# A nanobody against mRNA interferase

## The starting interface

The starting design is a 126-residue nanobody that meets its target, mRNA interferase, through the CDR1 and CDR3 loops. All structures and binding outcomes described here are computed predictions, not measurements. Residues are numbered sequentially along each chain, without an antibody scheme.

Target: MIGEYKRYDVVLIDFGENTIGSEQDGIRPAIIIQNDKGNIFSSTTIAMPITSNIKHLNQPTHALLKKSKENGLPYNSMILAECLRQVSEKRIIKKMGAIKNKEMREKIKEIYLANFEG

Starting design: QVQLVESGGGLVQAGGSLRLSCAVSGRIYSGDVLGWFRQAPGKEREFVAGILVSDGTTYVADSAKGRFTISRDNAKNSVYLQMDSLKPEDTALYYCAATLLEPGHSPDFENYVAYWGQGTQVTVSS

Co-folded model of the target and the binder:
């Protein structure tokens, strides 16, 4: 449903099997990063994948995301800003939680900008 | 879309056996775990057993080890839970589930379940 998901929601997404190169596939947790005006007016959104395989944490597009009841993650994880992807809202299986912590939200902006600024 | 349909539940005496079946339709990825959770009245839903699609690795909760066996029939796209030596505390609604598995972890986290069946009741009488 359009507008059901908000920026900073942690969701479970079915990315499908269609892998070209290093694209993310299968079912994976992710963070909605599209602004909420975009989420209201579009049946697609933008998400950053999350992995519990914490490698290369010093890379400027990566950020540690500690597990919490609020975000719904079972393991400390890493956000992959360089792997952001537009997805249909129909690929979103469920909301797992949300990121409410202001410092973590600022870090998400930081890794997004790092990917843009290079 | 994935649909999971359970069958095989029922009433059985303690010490008896039941076999639960789950018919799976739709796309299942090699990295997925197919398996079972259960929920007893007044309790949280808990993991029972799972099987990794890619290589058949099985995961069995401590409460079920030695008594429950999970298996998969790829040709029929079905998953089975053979439950032996049943106890009254096994009484629960049993759900088939398709779960994301993170490498190095167990598939026992409910929030990583992508798809649920509707559940089948197992009642073990003393």
């Amino acid at each position: 449903m359009i507008g059901e998901y908000k920026r900073y929601d942690v969701v479970l997404i079915d990315f499908g099997e269609n892998t070209i190169g290093s694209e993310q596939d299968g079912i994976r947790p992710a963070i909605i990063i599209q602004n909420d005006k975009g989420n209201i007016f579009s049946s697609t959104t933008i998400a950053m994948p999350i992995t519990s395989n914490i490698k290369h944490l010093n890379q400027p597009t990566h950020a540690l995301l500690k597990k919490s009841k609020e975000n719904g993650l079972p393991y400390n994880s890493m956000i992959l800003a360089e792997c952001l992807r537009q997805v249909s809202e129909k690929r979103i299986i469920k909301k797992m939680g949300a990121i409410k912590n202001k410092e973590m939200r600022e870090k998400i902006k930081e890794i997004y900008l790092a990917n843009f600024e290079g | 879309q994935v649909q999971l349909v359970e069958s095989g539940g029922g009433l059985v005496q303690a010490g008896g056996s039941l076999r639960l079946s789950c018919a799976v339709s739709g796309r299942i990825y090699s990295g997925d775990v197919l398996g079972w959770f259960r929920q007893a009245p007044g309790k949280e839903r808990e993991f029972v057993a799972g099987i990794l699609v890619s290589d058949g690795t099985t995961y069995v909760a401590d409460s079920a080890k030695g008594r429950f066996t999970i298996s998969r029939d790829n040709a029929k796209n079905s998953v089975y839970l053979q439950m032996d030596s049943l106890k009254p505390e096994d009484t629960a609604l049993y759900y088939c589930a398709a779960t994301l598995l993170e490498p190095g972890h167990s598939p026992d986290f409910e929030n990583y379940v992508a798809y649920w069946g509707q559940g089948t009741q197992v009642t073990v009488s003393s």

In CDR1, Tyr29 hydrogen-bonds to target Asp14. In CDR3, Leu100 and Ala114 rest against target Ile27, Glu102 hydrogen-bonds to target Ser52, and His105, Phe109 and Tyr112 gather around the target loop bearing Pro74 and Tyr75. The binder backbone at positions 110, 111 and 113 hydrogen-bonds to target Lys94.

Each variant is built from, and compared with, the baseline: the best design up to that point.

## CDR3 and the surface around target Ile27

The first variant changes proline 103 to tryptophan, at a position with no lasting target contact. It ranks far lower and is set aside. No reliable binding geometry emerges, and the contacts offer no explanation.

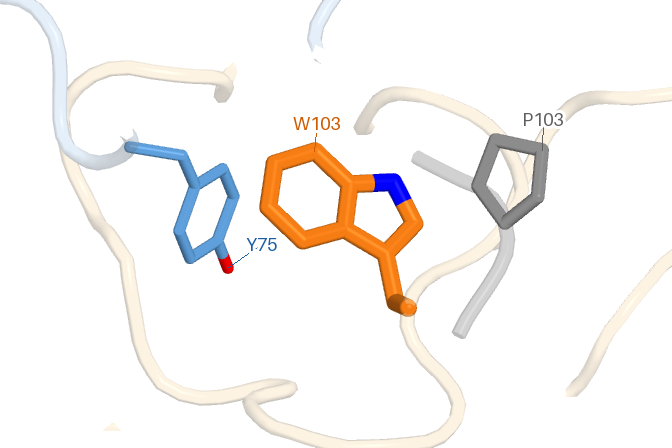
Proline 103 to tryptophan is overlaid on the baseline pose near target Tyr75, with the old side chain gray, the new one orange and the target blue. In every panel, a dashed line is a polar contact in that particular model; the text goes by what most predictions agree on, which may be fewer bonds.

The next combines aspartate 32 to isoleucine, asparagine 111 to glutamate and valine 113 to tyrosine. Asp32 grazes target Ile27, Asn111 hydrogen-bonds to target Gly72, Lys94 and Met96, and the Val113 backbone bonds to that same lysine. The variant is predicted to bind much worse. Ile32 adds no contact, Glu111 retains only its backbone bond to target Lys94, and Tyr113 loses the backbone bond that valine made. This thinner network may outweigh new hydrogen bonds from binder Tyr29 and Glu102.

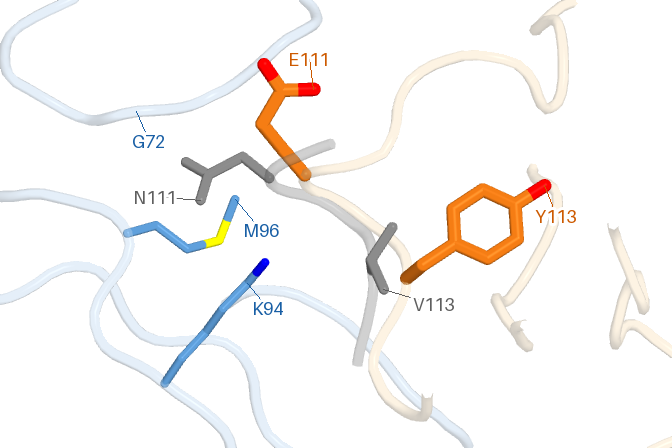
Asparagine 111 to glutamate and valine 113 to tyrosine are shown with target Gly72, Lys94 and Met96.

Another variant takes aspartate 32 to phenylalanine, asparagine 111 to isoleucine and tyrosine 112 to isoleucine, replacing a ring that lies against target Pro29, Pro74, Tyr75 and Met96. It is inferior by the score. Phe32 meets target Ile27 and Ile112 trades target Tyr75 for Leu12, but Ile111 makes no stable contact and Tyr29 leaves target Asp14. The added nonpolar contact apparently fails to repay the lost hydrogen bonds.

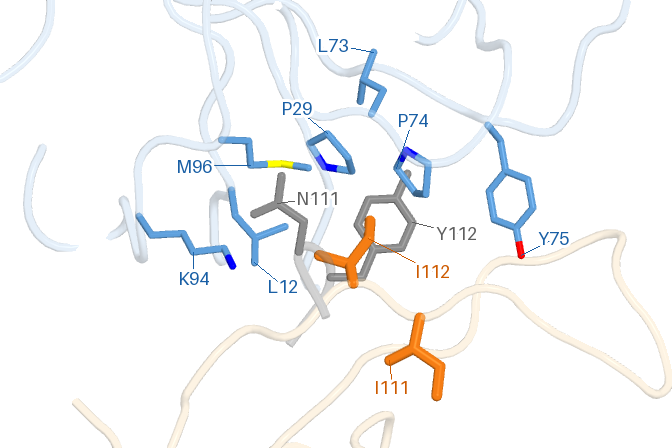
Tyrosine 112 to isoleucine and asparagine 111 to isoleucine appear near target Pro29, Pro74, Tyr75 and Met96.

Leucine 100 to glycine removes a side chain that touches target Ile27. The mutation is computed to be strongly unfavorable, and the nanobody has no well-defined placement. Lost hydrophobic contact and a more flexible loop are both plausible causes.

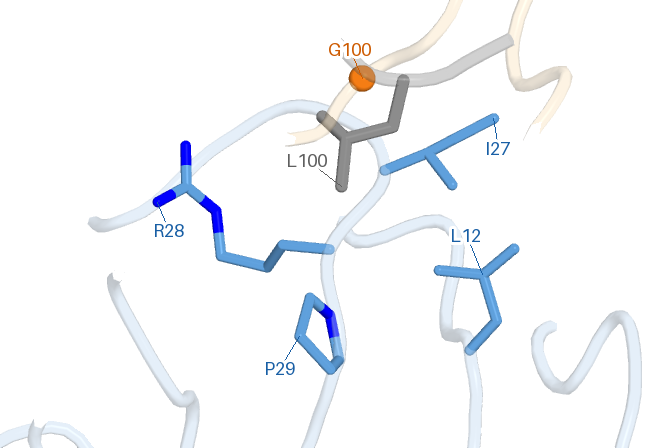
Leucine 100 to glycine is shown with target Leu12, Ile27, Arg28 and Pro29.

Leucine 100 to phenylalanine puts a ring at the same contact with target Ile27. This variant ranks higher and becomes the baseline. Phe100 spans target Leu12, Ile27 and Pro29, while a few contacts lapse elsewhere, including the Glu110 backbone bond to target Lys94. The broad ring probably covers this nonpolar patch more fully than leucine does.

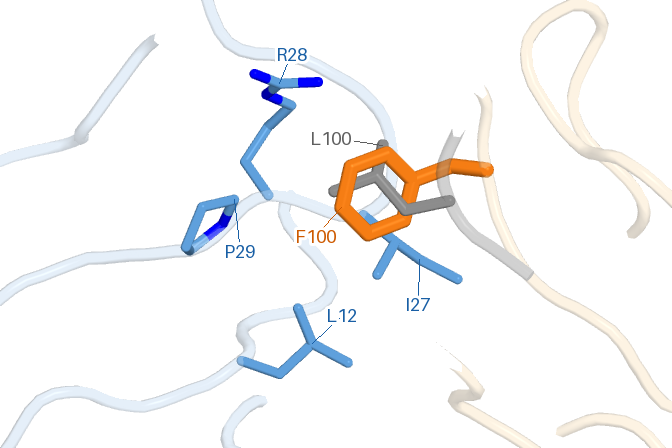
Leucine 100 to phenylalanine is shown with target Leu12, Ile27, Arg28 and Pro29.

## The target's acidic patch and Tyr75 loop

With Phe100 in place, tyrosine 29 to arginine joins glycine 31 to asparagine and proline 103 to tryptophan. Of the old residues, only Tyr29 engages the target, at Asp14, Gly16, Glu17 and Gly26. The combination ranks much worse. Arg29 forms a salt bridge with target Asp14 but leaves both glycines, Asn31 finds no steady partner, and Trp103 touches target Asn53. Reduced packing at position 29 may contribute, although the mutations cannot be separated.

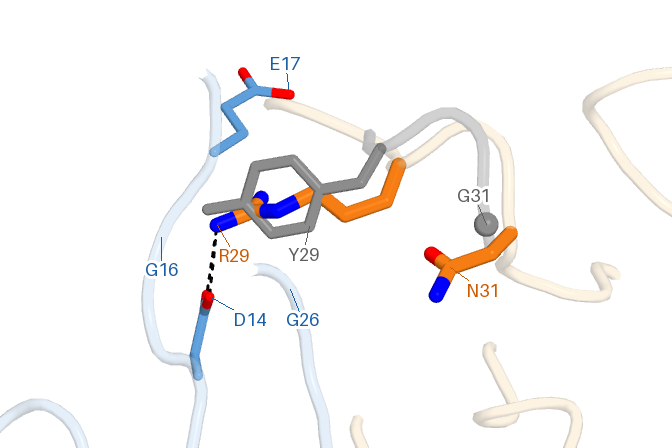
Tyrosine 29 to arginine and glycine 31 to asparagine appear with target Asp14, Gly16, Glu17 and Gly26.

The next variant changes phenylalanine 100 to aspartate, phenylalanine 109 to threonine and asparagine 111 to histidine. The old residues contact, respectively, the target's nonpolar patch, its Pro74, and its Gly72, Lys94 and Met96. Predicted binding is far worse, with no dependable pose. Placing a carboxylate against nonpolar side chains is one likely cost.

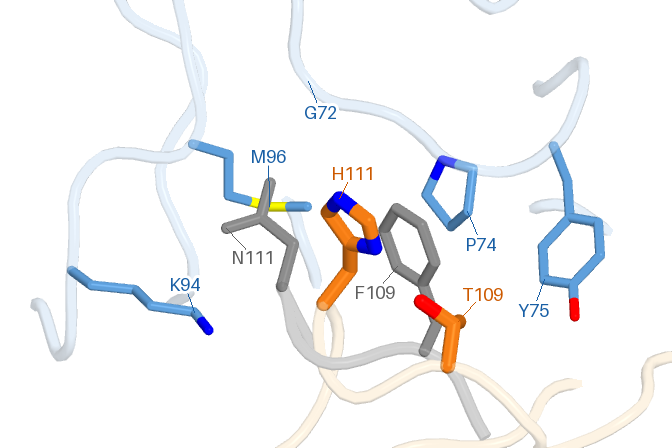
Asparagine 111 to histidine and phenylalanine 109 to threonine are drawn with target Gly72, Pro74, Tyr75, Lys94 and Met96.

Tyrosine 29 to phenylalanine is combined with valine 113 to isoleucine and alanine 114 to glutamine. Tyr29 bonds to target Asp14, the Val113 backbone bonds to target Lys94, and Ala114 sits against target Ile27 and Ile93. The variant is markedly inferior by the score and cannot be placed with confidence. Phenylalanine lacks the hydroxyl for the aspartate, and glutamine may be too large and polar for alanine's site.

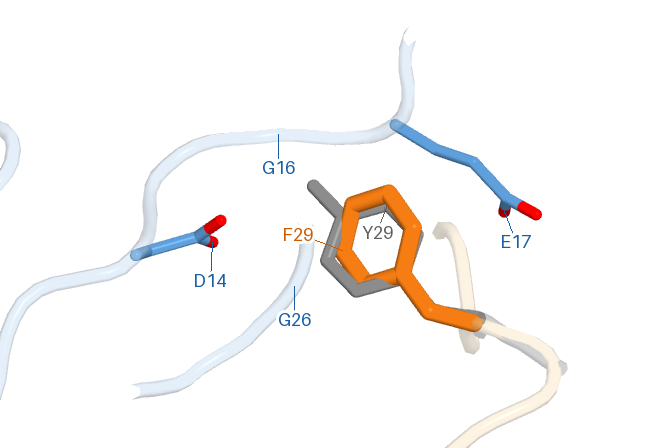
Tyrosine 29 to phenylalanine is overlaid on the baseline pose beside target Asp14, Gly16, Glu17 and Gly26.

Histidine 105 to tryptophan enlarges a ring that leans on target Tyr75. It ranks far lower. Trp105 keeps that contact and adds target Ser52, but binder Glu102 comes away from target Tyr75, Tyr112 leaves target Pro29, and Asn111 loses a hydrogen bond to target Lys94. The bulkier ring seems to unsettle other parts of CDR3.

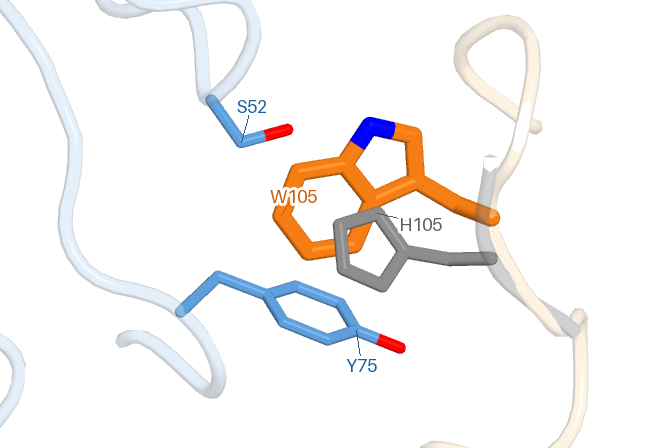
Histidine 105 to tryptophan is shown with target Ser52 and Tyr75.

Tyrosine 29 to arginine, now alone, replaces the residue that bonds to target Asp14 and covers the neighboring loops. It is predicted to bind worse. Arg29 forms salt bridges with target Glu17 and Asp25 but gives up target Asp14 and Gly16, and Phe100 loses target Leu12. In this setting, charge pairing appears to be worth less than the tyrosine's fit.

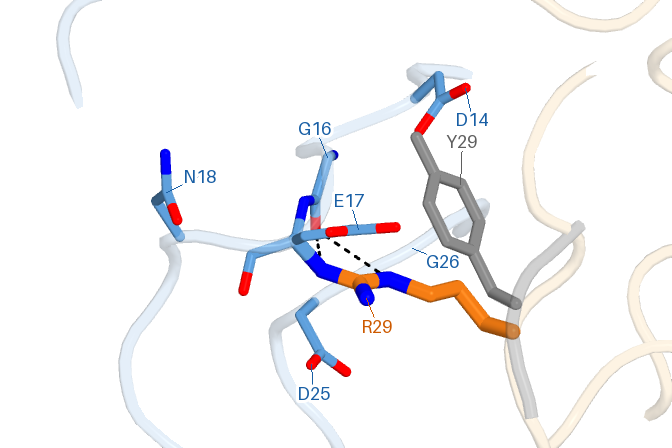
Tyrosine 29 to arginine appears among target Asp14, Gly16, Glu17, Asp25 and Gly26.

Aspartate 32 to serine, phenylalanine 100 to leucine and asparagine 111 to leucine alter a glancing contact with target Ile27, the cover on the nonpolar patch, and bonds to target Gly72 and Lys94. Together they are computed to be highly unfavorable, and no pose is clearly preferred. The likely costs are giving up the Phe100 ring and losing side-chain hydrogen bonding at position 111.

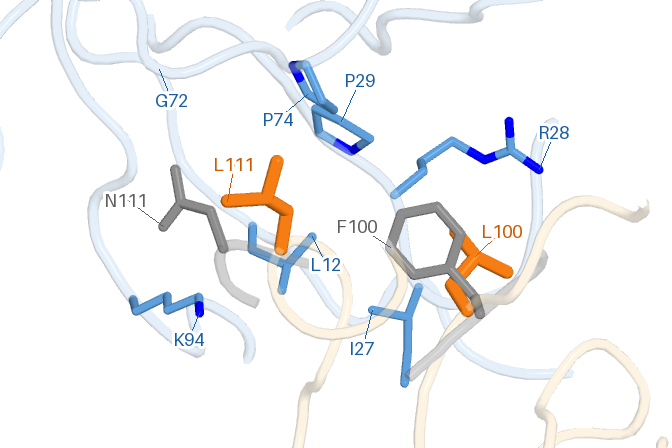
Asparagine 111 to leucine and phenylalanine 100 to leucine are drawn near target Leu12, Ile27, Pro29, Gly72 and Lys94.

Another variant joins phenylalanine 100 to valine with histidine 105 to phenylalanine and glutamate 110 to asparagine. Phe100 covers the nonpolar patch, His105 meets target Tyr75, and Glu110 only brushes target Lys94. The variant ranks much worse, and its placement is uncertain. Valine may be too short to span the patch, though the other mutations could also matter.

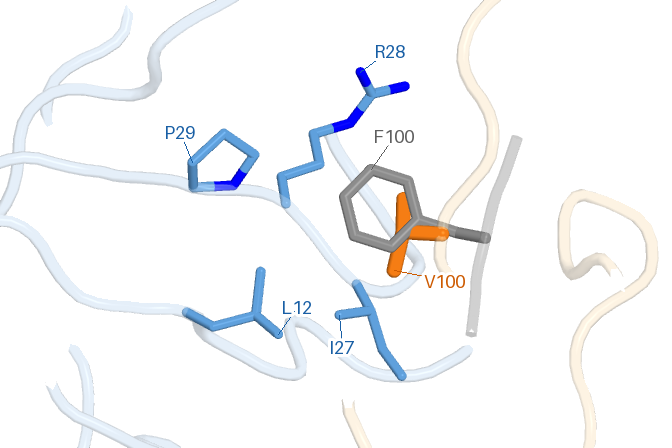
Phenylalanine 100 to valine is shown with target Leu12, Ile27, Arg28 and Pro29.

Histidine 105 to valine, phenylalanine 109 to isoleucine and tyrosine 115 to alanine each replace a ring. His105 touches target Tyr75, Phe109 touches target Pro74, and Tyr115 skims target Asp14, Ile27 and Ile93. The result is far inferior by the score, with no convincing geometry. Smaller aliphatic groups may be poor substitutes for flat rings on these surfaces.

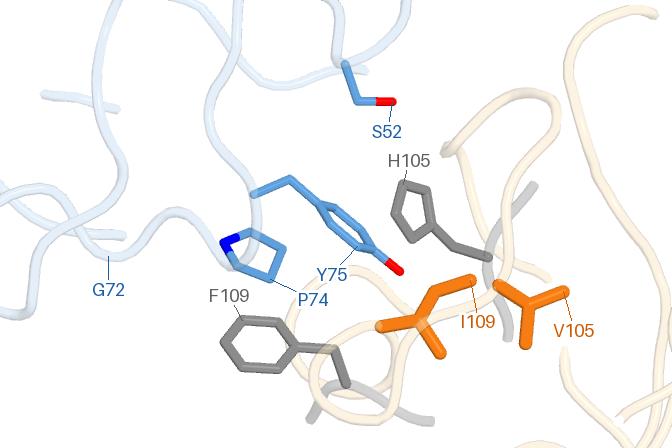
Phenylalanine 109 to isoleucine and histidine 105 to valine appear with target Ser52, Gly72, Pro74 and Tyr75.

## CDR1 and the edges of the CDR3 contact

On a baseline whose only mutation is still Phe100, the next variant combines glycine 31 to asparagine, aspartate 32 to leucine and proline 103 to tryptophan. Gly31 and Pro103 have no persistent contacts, and Asp32 just reaches target Ile27. It is predicted to bind better, and all three mutations enter the baseline.

Asn31 hydrogen-bonds to the backbone of target Ile27, and Leu32 packs against that residue. Trp103 rests on target Asn53 and bonds through its backbone to target Ser52. Binder Ser30 gains bonds to target Glu17, while Phe100 moves off target Leu12 and Ile27. Trp103 fares poorly alone, and also alongside Asn31 and Arg29, so its effect seems to depend on context. Leu32 may help seat CDR1, but no variant isolates it.

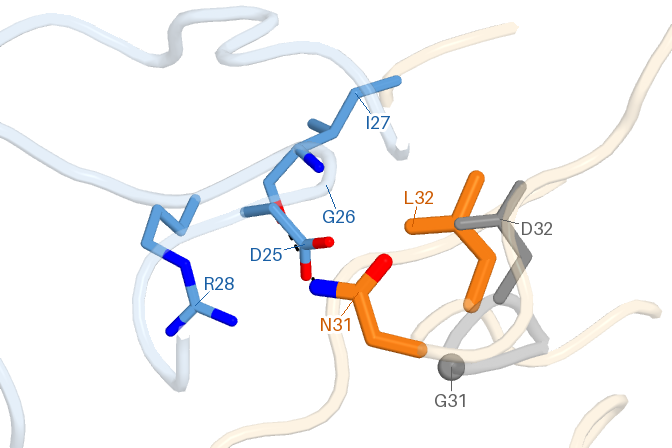
Glycine 31 to asparagine and aspartate 32 to leucine are shown with target Asp25, Gly26, Ile27 and Arg28.

Serine 106 to glycine then accompanies phenylalanine 109 to histidine and asparagine 111 to serine. In the baseline, Ser106 grazes target Tyr75, Phe109 lies on target Pro74, and Asn111 bonds to target Lys94 and Met96. The variant ranks about the same, and the baseline stands. His109, Asp108 and Tyr112 all gain contact with target Tyr75, and Ser111 bonds to target Gly72 and Lys94. These gains may be offset by the lost contact between position 111 and target Met96, or by glycine's flexibility.

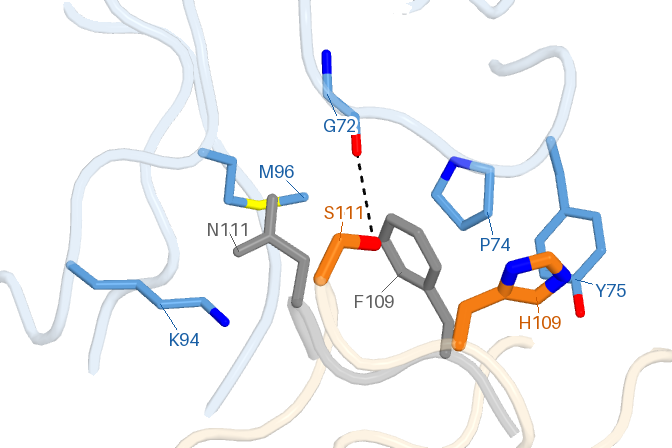
Asparagine 111 to serine and phenylalanine 109 to histidine appear with target Gly72, Pro74, Tyr75, Lys94 and Met96.

A related variant repeats phenylalanine 109 to histidine and asparagine 111 to serine, this time with tyrosine 29 to arginine. Here Tyr29 bonds to target Asp14 and touches target Gly16, Glu17, Gly26 and Ile27. The variant is superior by the score and becomes the baseline.

Arg29 forms a salt bridge with target Asp14 and keeps most of the tyrosine's packing, although it approaches the like charge of target Arg91 and binder Arg27 loses a salt bridge to target Glu17. The gains around target Tyr75 recur, now with a hydrogen bond from His109. The remodelled CDR1 may hold arginine in a better position than before. Because the preceding variant also differs at position 106, arginine cannot take sole credit.

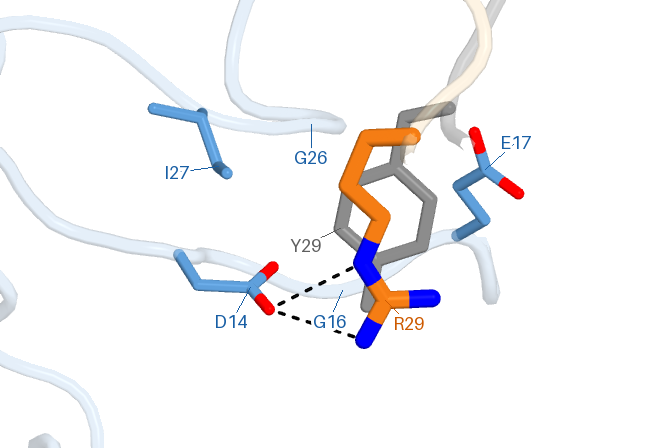
Tyrosine 29 to arginine is drawn with target Asp14, Gly16, Glu17, Gly26 and Ile27.

Tryptophan 103 to tyrosine exchanges the ring that lies on target Asn53, beside a backbone bond to target Ser52. Predicted binding is essentially unchanged, and Trp103 stays. Tyr103 makes the same contacts, which suggests that either ring serves here.

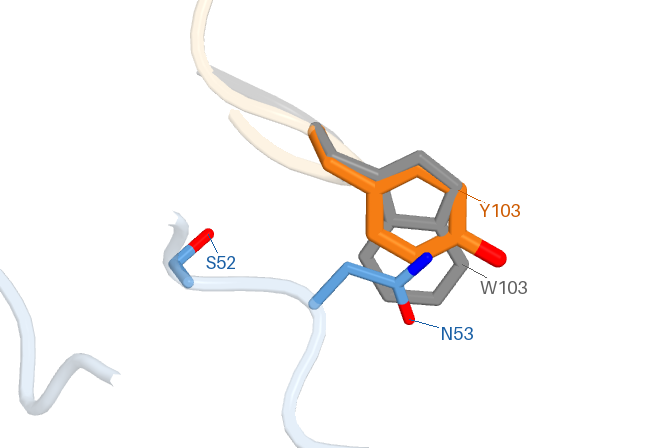
Tryptophan 103 to tyrosine is shown with target Ser52 and Asn53.

## The interface as a whole

The best design carries Arg29, Asn31, Leu32, Phe100, Trp103, His109 and Ser111. It ranks far higher than the starting design, and its interface is predicted with confidence.

Final design: QVQLVESGGGLVQAGGSLRLSCAVSGRIRSNLVLGWFRQAPGKEREFVAGILVSDGTTYVADSAKGRFTISRDNAKNSVYLQMDSLKPEDTALYYCAATFLEWGHSPDHESYVAYWGQGTQVTVSS

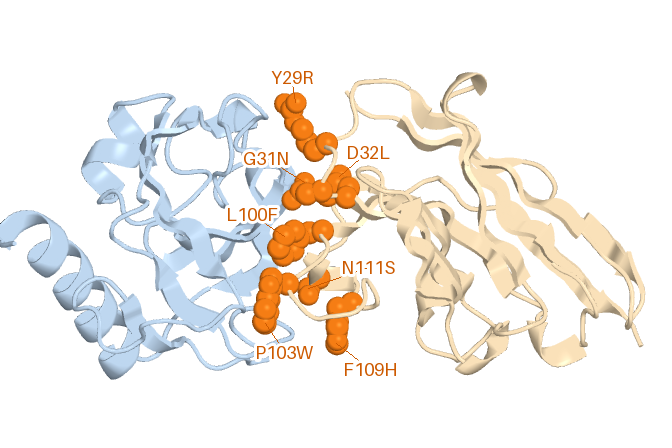
The whole final complex is shown with the target pale blue, the binder pale orange and the side chains that differ from the start as orange spheres.

The predictions favor a binder that covers the target's nonpolar surface around Ile27 and Pro29. Position 100 needs a large hydrophobic side chain, and phenylalanine there is the only gain traced to a single mutation. Leucine at 32 and asparagine at 31 are favored as part of a set with an aromatic ring at 103. Position 29 does best when it both bonds to target Asp14 and packs against the adjacent loop, as tyrosine does in the original CDR1 and arginine does in the remodelled one.

Around target Pro74 and Tyr75, the predictions favor rings: histidine at 105, histidine or phenylalanine at 109, and tyrosine at 112. They also favor a small polar residue at 111, with the nearby backbone free to bond to target Lys94. They argue against small or charged residues at 100 and tryptophan at 105. On the weaker evidence of combined mutations, bulky or nonpolar residues at 111 and larger ones at 113 and 114 are also best avoided.